The target is isopentenyl-diphosphate Delta-isomerase from Burkholderia multivorans: MEERLILVDTDDRPIGICEKMRAHHEGLLHRAFSIFVFDSAGRLLLQQRALNKYHSGGLWSNTCCGHPRPREALPDAVRRRLGEEMGFACELRPVDALVYRARFENDLIEHEFVHIHVGRFDGTVAPDFAEVAAWRWIDVPTLLEWMADEPSAFTVWFHCMIERAGLPVLHRWAHR

The starting design is a 77-residue minibinder: NGPIERIPFSELDGRMEALRPDQALNIVLRSPSGNQLGIQANRGNLDHVRAVVRRFQRYFGVEEVRVQLVPAKDHHR

Predicted structure:
Amino acid sequence: MEERLILVDTDDRPIGICEKMRAHHEGLLHRAFSIFVFDSAGRLLLQQRALNKYHSGGLWSNTCCGHPRPREALPDAVRRRLGEEMGFACELRPVDALVYRARFENDLIEHEFVHIHVGRFDGTVAPDFAEVAAWRWIDVPTLLEWMADEPSAFTVWFHCMIERAGLPVLHRWAHR
Amino acid sequence: NGPIERIPFSELDGRMEALRPDQALNIVLRSPSGNQLGIQANRGNLDHVRAVVRRFQRYFGVEEVRVQLVPAKDHHR
Repeated sequence: MEERLILVDTDDRPIGICEKMRAHHEGLLHRAFSIFVFDSAGRLLLQQRALNKYHSGGLWSNTCCGHPRPREALPDAVRRRLGEEMGFACELRPVDALVYRARFENDLIEHEFVHIHVGRFDGTVAPDFAEVAAWRWIDVPTLLEWMADEPSAFTVWFHCMIERAGLPVLHRWAHR
Repeated sequence: NGPIERIPFSELDGRMEALRPDQALNIVLRSPSGNQLGIQANRGNLDHVRAVVRRFQRYFGVEEVRVQLVPAKDHHR
């Protein structure tokens, strides 16, 4: 059974349900989330996408992204997906939202109402290596240098969220 | 899964080269500054793993290497 997404309007009101691949072929706006997990030293947990992903394979990104299922509450969805993909649970709090749209090489379009969540975790990361090629704990200043030196190593949506947040916000997320 | 082992960084390449087709190696690197990298090596991705590991070593240095031998993932067998 193919994954189904919650279609939304620009105010995040549910307006329908759609198969994931159709939504991405047609560029339909749908509800999504992005998770940024920091350790007690303020390092961000990054993931490197598995090499065989349909798009952006092998690129580095924030801790975890995903979509709530139809009728799935957002807090449940972020907890579920973090557990599935990165192998742990922690408290996650919403901190921002944005509409993000990008076209990828294989004619897929991501068009998402993204709910950004932040969490804190110092334990063991145990990702599903079928979905995640690698993970890293990295301090924010070093991350920003790396992104400036090698911008093509990072996903488009990660650049978008980092640019939206800016260093002061990232510092607050990392240290609070 | 096998035991988690601490090994010298110099031994990592040999451990990767010794992998059998049904094995994978979970690798965690830690820098002196506390930055970390986790990655899984198998027979099919050694060049990729080497590139990621070498970049981490060049940029951060490596203070500690931990490895764990695990079964290679095979979803349909």

The site centres on the target strand that runs through A134, W135, R136 and W137. The binder lays its second strand alongside, pairing backbone to backbone, while the loop leading into that strand meets target R43. The binder's second helix covers the neighbouring surface, from target Q48 and L51 across to T142 and E150. All the structures and binding outcomes here come from prediction rather than measurement. Each variant makes one swap in the template, meaning the best design so far.

G34E changes the glycine at the start of the binder's second strand, whose backbone hydrogen-bonds to target R43. The predicted change in binding is a large decrease. The glutamate only grazes R43, and next door binder N35 loses a hydrogen bond to target D139. Glycine probably allows a backbone shape that serves both contacts.

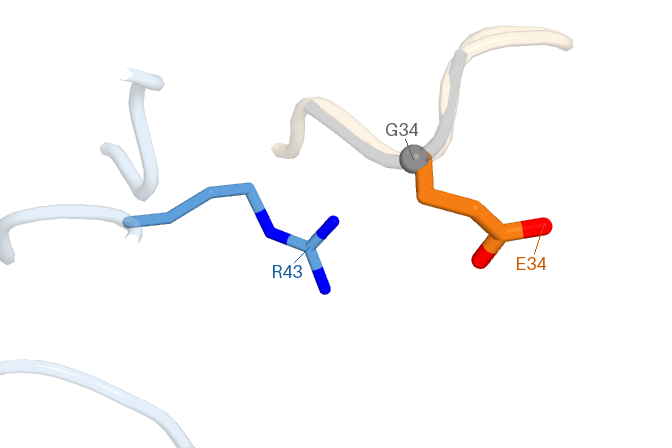
G34E beside target R43, with the old side chain in gray, the new one in orange and target residues in blue. In every panel, a dashed line is a polar contact in that particular model; the discussion ignores those that don't recur across predictions.

G38F puts an aromatic ring midway along the same strand, where the glycine pairs its backbone with target W135. The model estimates that this sharply diminishes binding. The binder can no longer be placed reliably on the target, plausibly because the ring has no room between the paired strands.

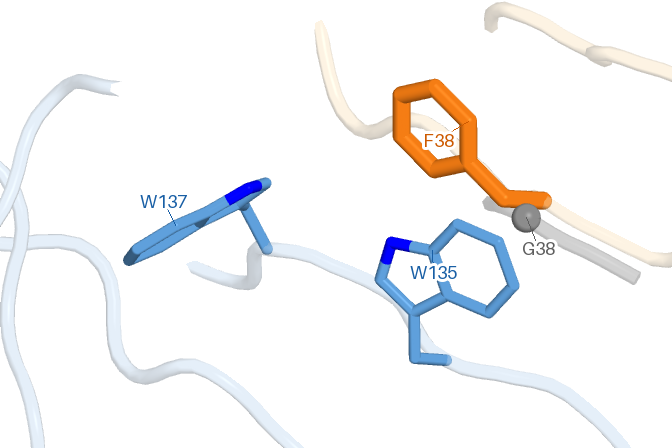
G38F with target W135 and W137.

R55N replaces an arginine on the binder's second helix that lies against target E150 and forms a salt bridge with it. If tested, this variant is expected to come out ahead of the template. The asparagine only brushes target R136, W146 and E150, and a salt bridge from binder K73 to target D128 also disappears. These contacts do not explain the gain, though a shorter side chain may let the helix sit more comfortably. R55N becomes the template.

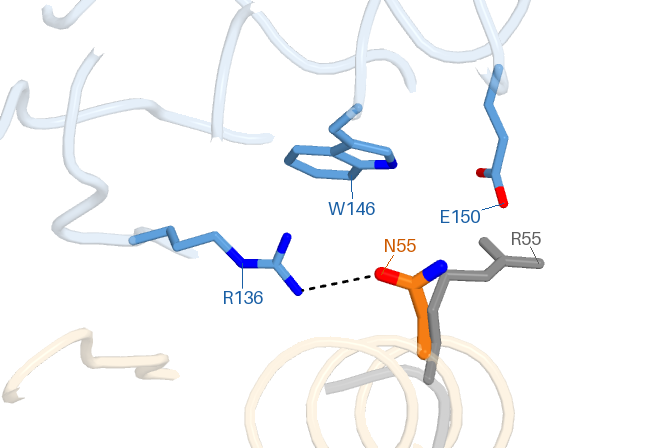
R55N with target R136, W146 and E150.

V52I enlarges a valine on that helix which lightly touches target Q48, W60 and R136. The swap is predicted to weaken binding. Isoleucine keeps only a glancing contact with Q48, suggesting that the extra methyl group disturbs the fit instead of filling a gap.

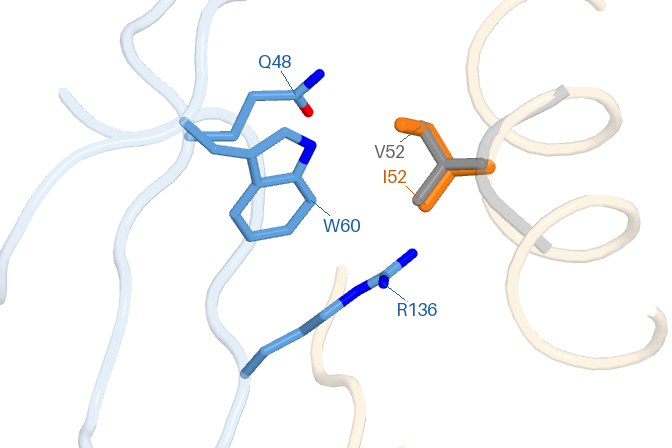
V52I with target Q48, W60 and R136.

N35L exchanges the binder strand's asparagine, hydrogen-bonded to target D139, for a hydrophobic residue of similar size. The computed effect is a steep drop in binding. Leucine rests on target I138, which binder F60 stops touching, while binder Y59 gains contact with target E150. The new packing apparently cannot pay for leaving the D139 carboxylate without its partner.

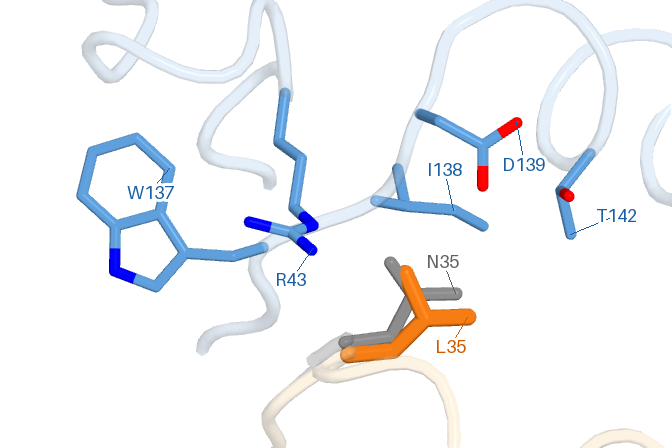
N35L with target R43, W137, I138, D139 and T142.

V53I alters a valine on the binder's second helix that has no consistent contact with the target. By the model's estimate, binding is essentially unchanged. Isoleucine makes no consistent contact either, so the added bulk presumably lies outside the interface. The template keeps its valine.

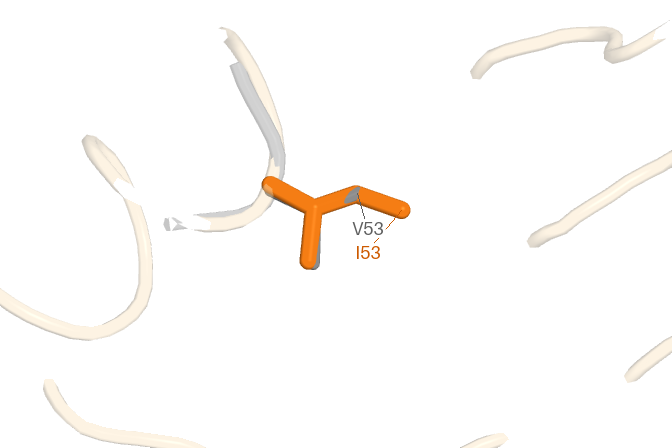
V53I, with no target residue near enough to be drawn.

G38S puts a small polar side chain on the binder glycine that pairs with target W135. In a test, the prediction is that it would fall far behind the template. Again no dependable binding pose emerges. Since serine fails as phenylalanine does, the position probably needs the close approach or backbone freedom peculiar to glycine.

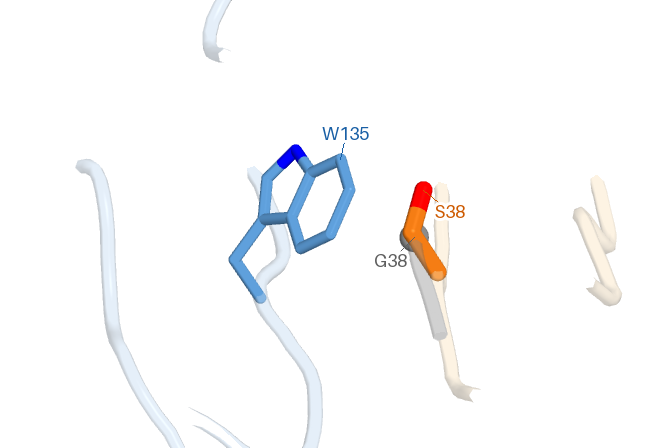
G38S with target W135.

F60W enlarges a ring on the binder's second helix that sits against target I138 and T142. This has no appreciable effect on predicted binding. Tryptophan keeps both contacts and reaches target R136 and W146, and binder L37 also settles against R136. Covering more surface here seems to bring no net benefit, and the swap is not carried forward.

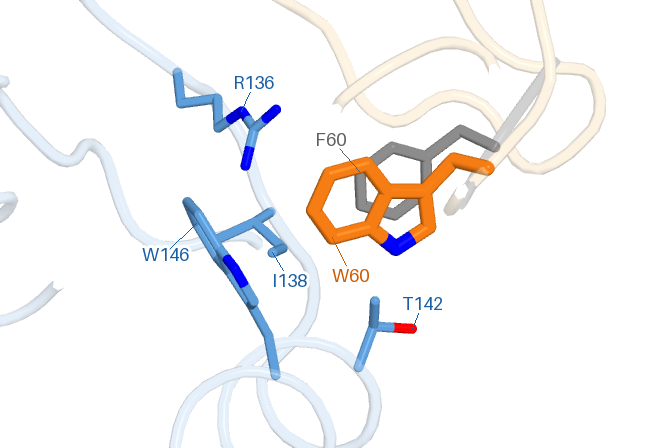
F60W with target R136, I138, T142 and W146.

N35K offers target D139 a positive charge in place of the binder asparagine's hydrogen bond. The modelled result is a large decrease in binding. Lysine does form a salt bridge with D139 and leans on target T142, but binder F60 loses its contact with target I138. A long, flexible cation is probably a poor substitute for a short, well-placed amide.

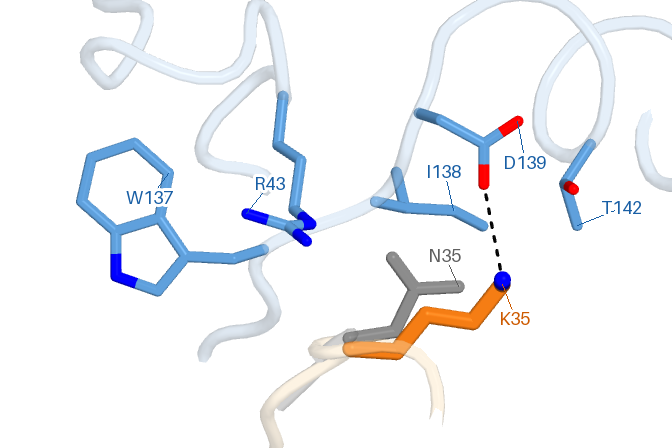
N35K with target R43, W137, I138, D139 and T142.

Q36R changes a binder strand glutamine that both pairs with the backbone of target W137 and packs against that residue. The model puts binding about where it was. Arginine preserves both interactions and adds a salt bridge to target D39, but it also comes close to the positive charge of target R43. Attraction and repulsion may cancel, and the template keeps Q36.

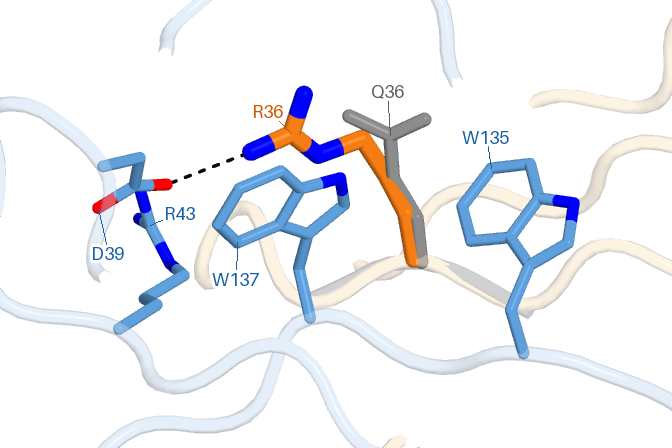
Q36R with target D39, R43, W135 and W137.

Q36N keeps the amide but shortens the side chain lying on target W137 by one methylene. If tested, it is expected to trail the template badly. The backbone hydrogen bond survives while the packing on W137 is lost, which suggests that the side chain needs enough length to reach across the tryptophan.

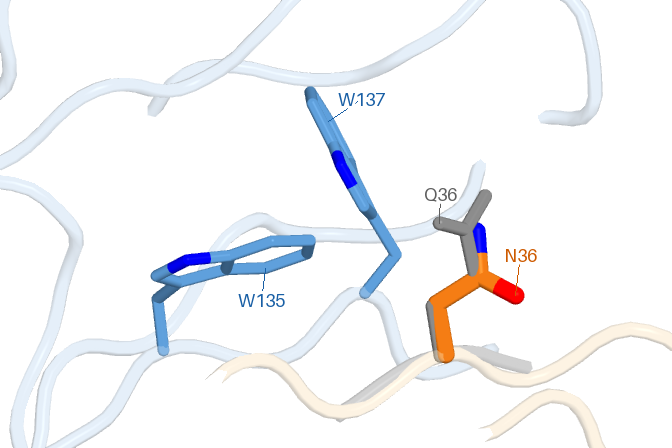
Q36N with target W135 and W137.

Q36E keeps the length of that glutamine, the partner of target W137, but makes it acidic. The swap weakens predicted binding. Backbone pairing again holds, but the side chain now rests on target W135 instead of W137. Length alone seems insufficient: of the replacements at this position, only arginine stays packed on W137, and only arginine holds level.

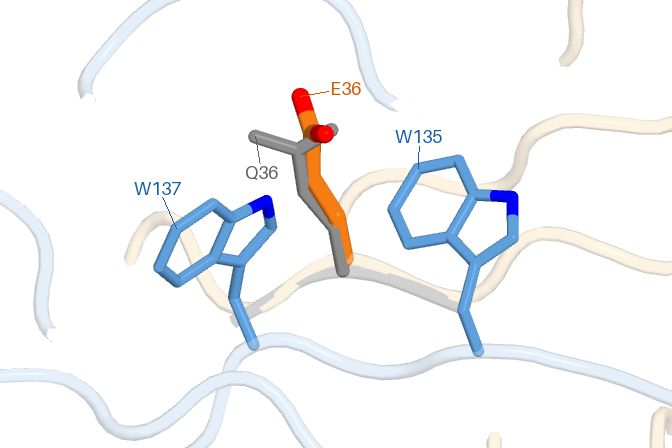
Q36E with target W135 and W137.

F60N trades the binder ring lying on target I138 and T142 for a small polar group. The computed change in binding is an increase. Asparagine itself only skims target R136 and T142, but other binder residues gain contacts: L37 with target R136, N55 with target W146, and Y59 with target D149. With tryptophan neutral here, a ring looks dispensable, and removing it may let the helix settle toward W146 and D149. F60N joins R55N in the template.

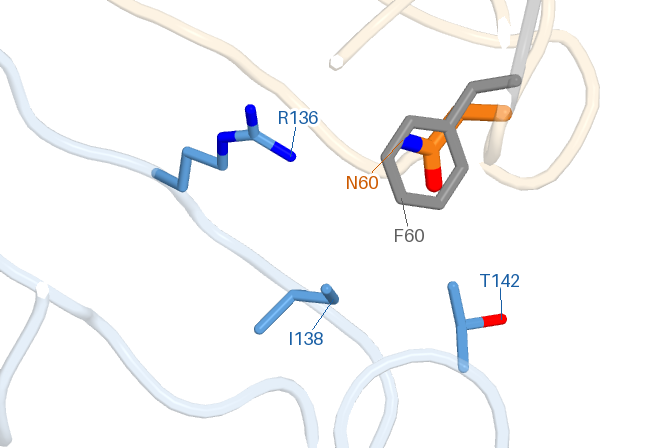
F60N with target R136, I138 and T142.

N35Q lengthens the binder asparagine, which in this template touches target I138 and hydrogen-bonds to both the backbone and side chain of target D139. The model estimates that binding diminishes. Glutamine still contacts I138 and D139 and adds a hydrogen bond to target R136, but it misses the D139 backbone. Binder N55 also loses target R136 and W146, and binder Y59 no longer packs against target D149. The longer amide may be competing with N55 for R136.

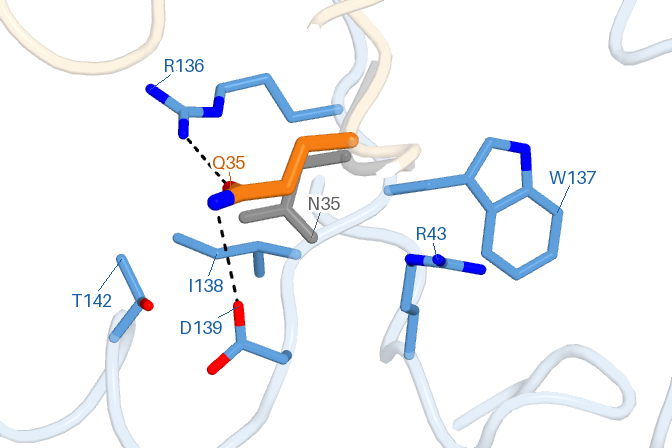
N35Q with target R43, R136, W137, I138, D139 and T142.

V52R introduces a long, charged side chain where the binder valine grazes target Q48, W60 and R136. On testing, it would be expected to finish far behind the template. Arginine hardly touches Q48, and the damage spreads: binder H48 and N55 lose their hydrogen bonds to target Q48 and R136 respectively, and binder Q36 comes off target W135. Together with V52I, this points to a space too tight for anything larger than valine.

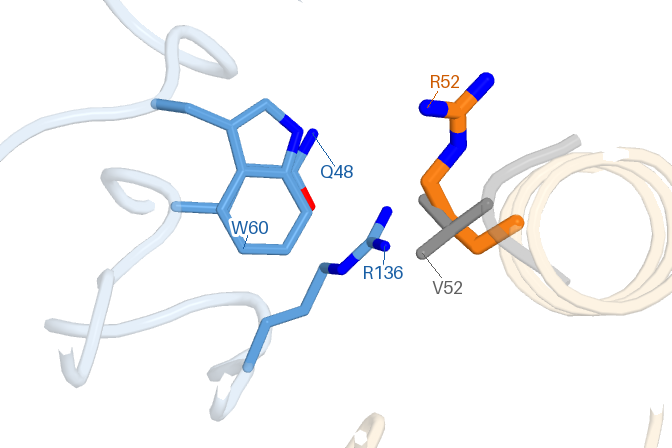
V52R with target Q48, W60 and R136.

I39V trims a methyl group from the binder strand residue resting on target A134. It leaves predicted binding about the same. Valine still reaches A134, so that methyl probably contributes little. The template retains isoleucine.

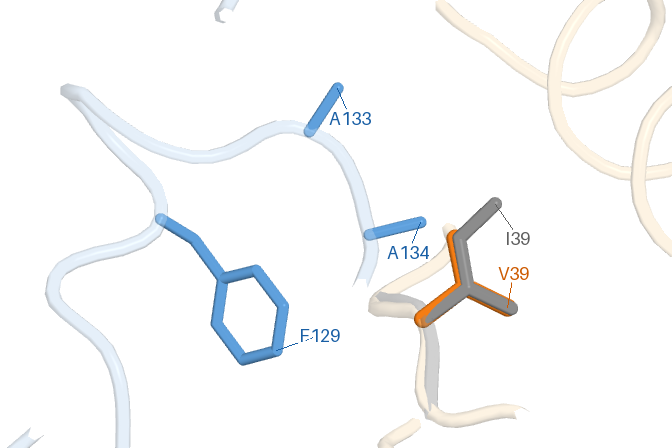
I39V with target F129, A133 and A134.

R58K exchanges one cation for another on the binder's second helix, where the arginine forms a salt bridge with target E150. The modelled change in binding is negligible. Lysine keeps the bridge, and E150 also gains a hydrogen bond from binder N55 and packing from binder Y59. Either positive residue seems to serve, and R58 stays.

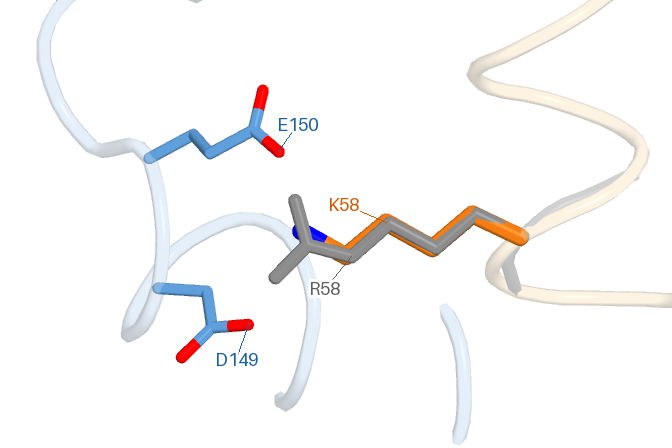
R58K with target D149 and E150.

The best design overall is R55N/F60N, predicted to bind far better than the start and with a confidently modelled interface: NGPIERIPFSELDGRMEALRPDQALNIVLRSPSGNQLGIQANRGNLDHVRAVVRNFQRYNGVEEVRVQLVPAKDHHR

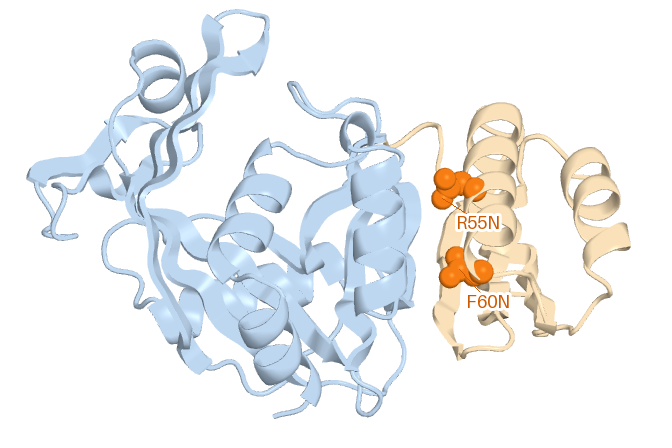
The whole final complex, with the target in pale blue, the binder in pale orange and the side chains changed by R55N/F60N as orange spheres.

For this target, the predictions favor a binder strand paired closely with target W135 and W137. That strand does best with glycine at 34 and 38, asparagine at 35 to hydrogen-bond with target D139, and glutamine or arginine at 36 to lie on target W137. At binder position 39, either isoleucine or valine covers target A134.

On the binder helix, they favor a compact valine at 52 and asparagine at 55 and 60. In that arrangement binder N55 engages target R136 and W146, binder Y59 meets target W146, D149 and E150, and arginine or lysine at 58 pairs with E150. The things to avoid are side chains on the two strand glycines, extra bulk at 52, a hydrophobic or longer residue at 35, and a short or acidic one at 36. An added salt bridge or a larger ring does not by itself improve predicted binding here, so each side chain is best judged by what its neighbours gain or lose as well as by what it touches.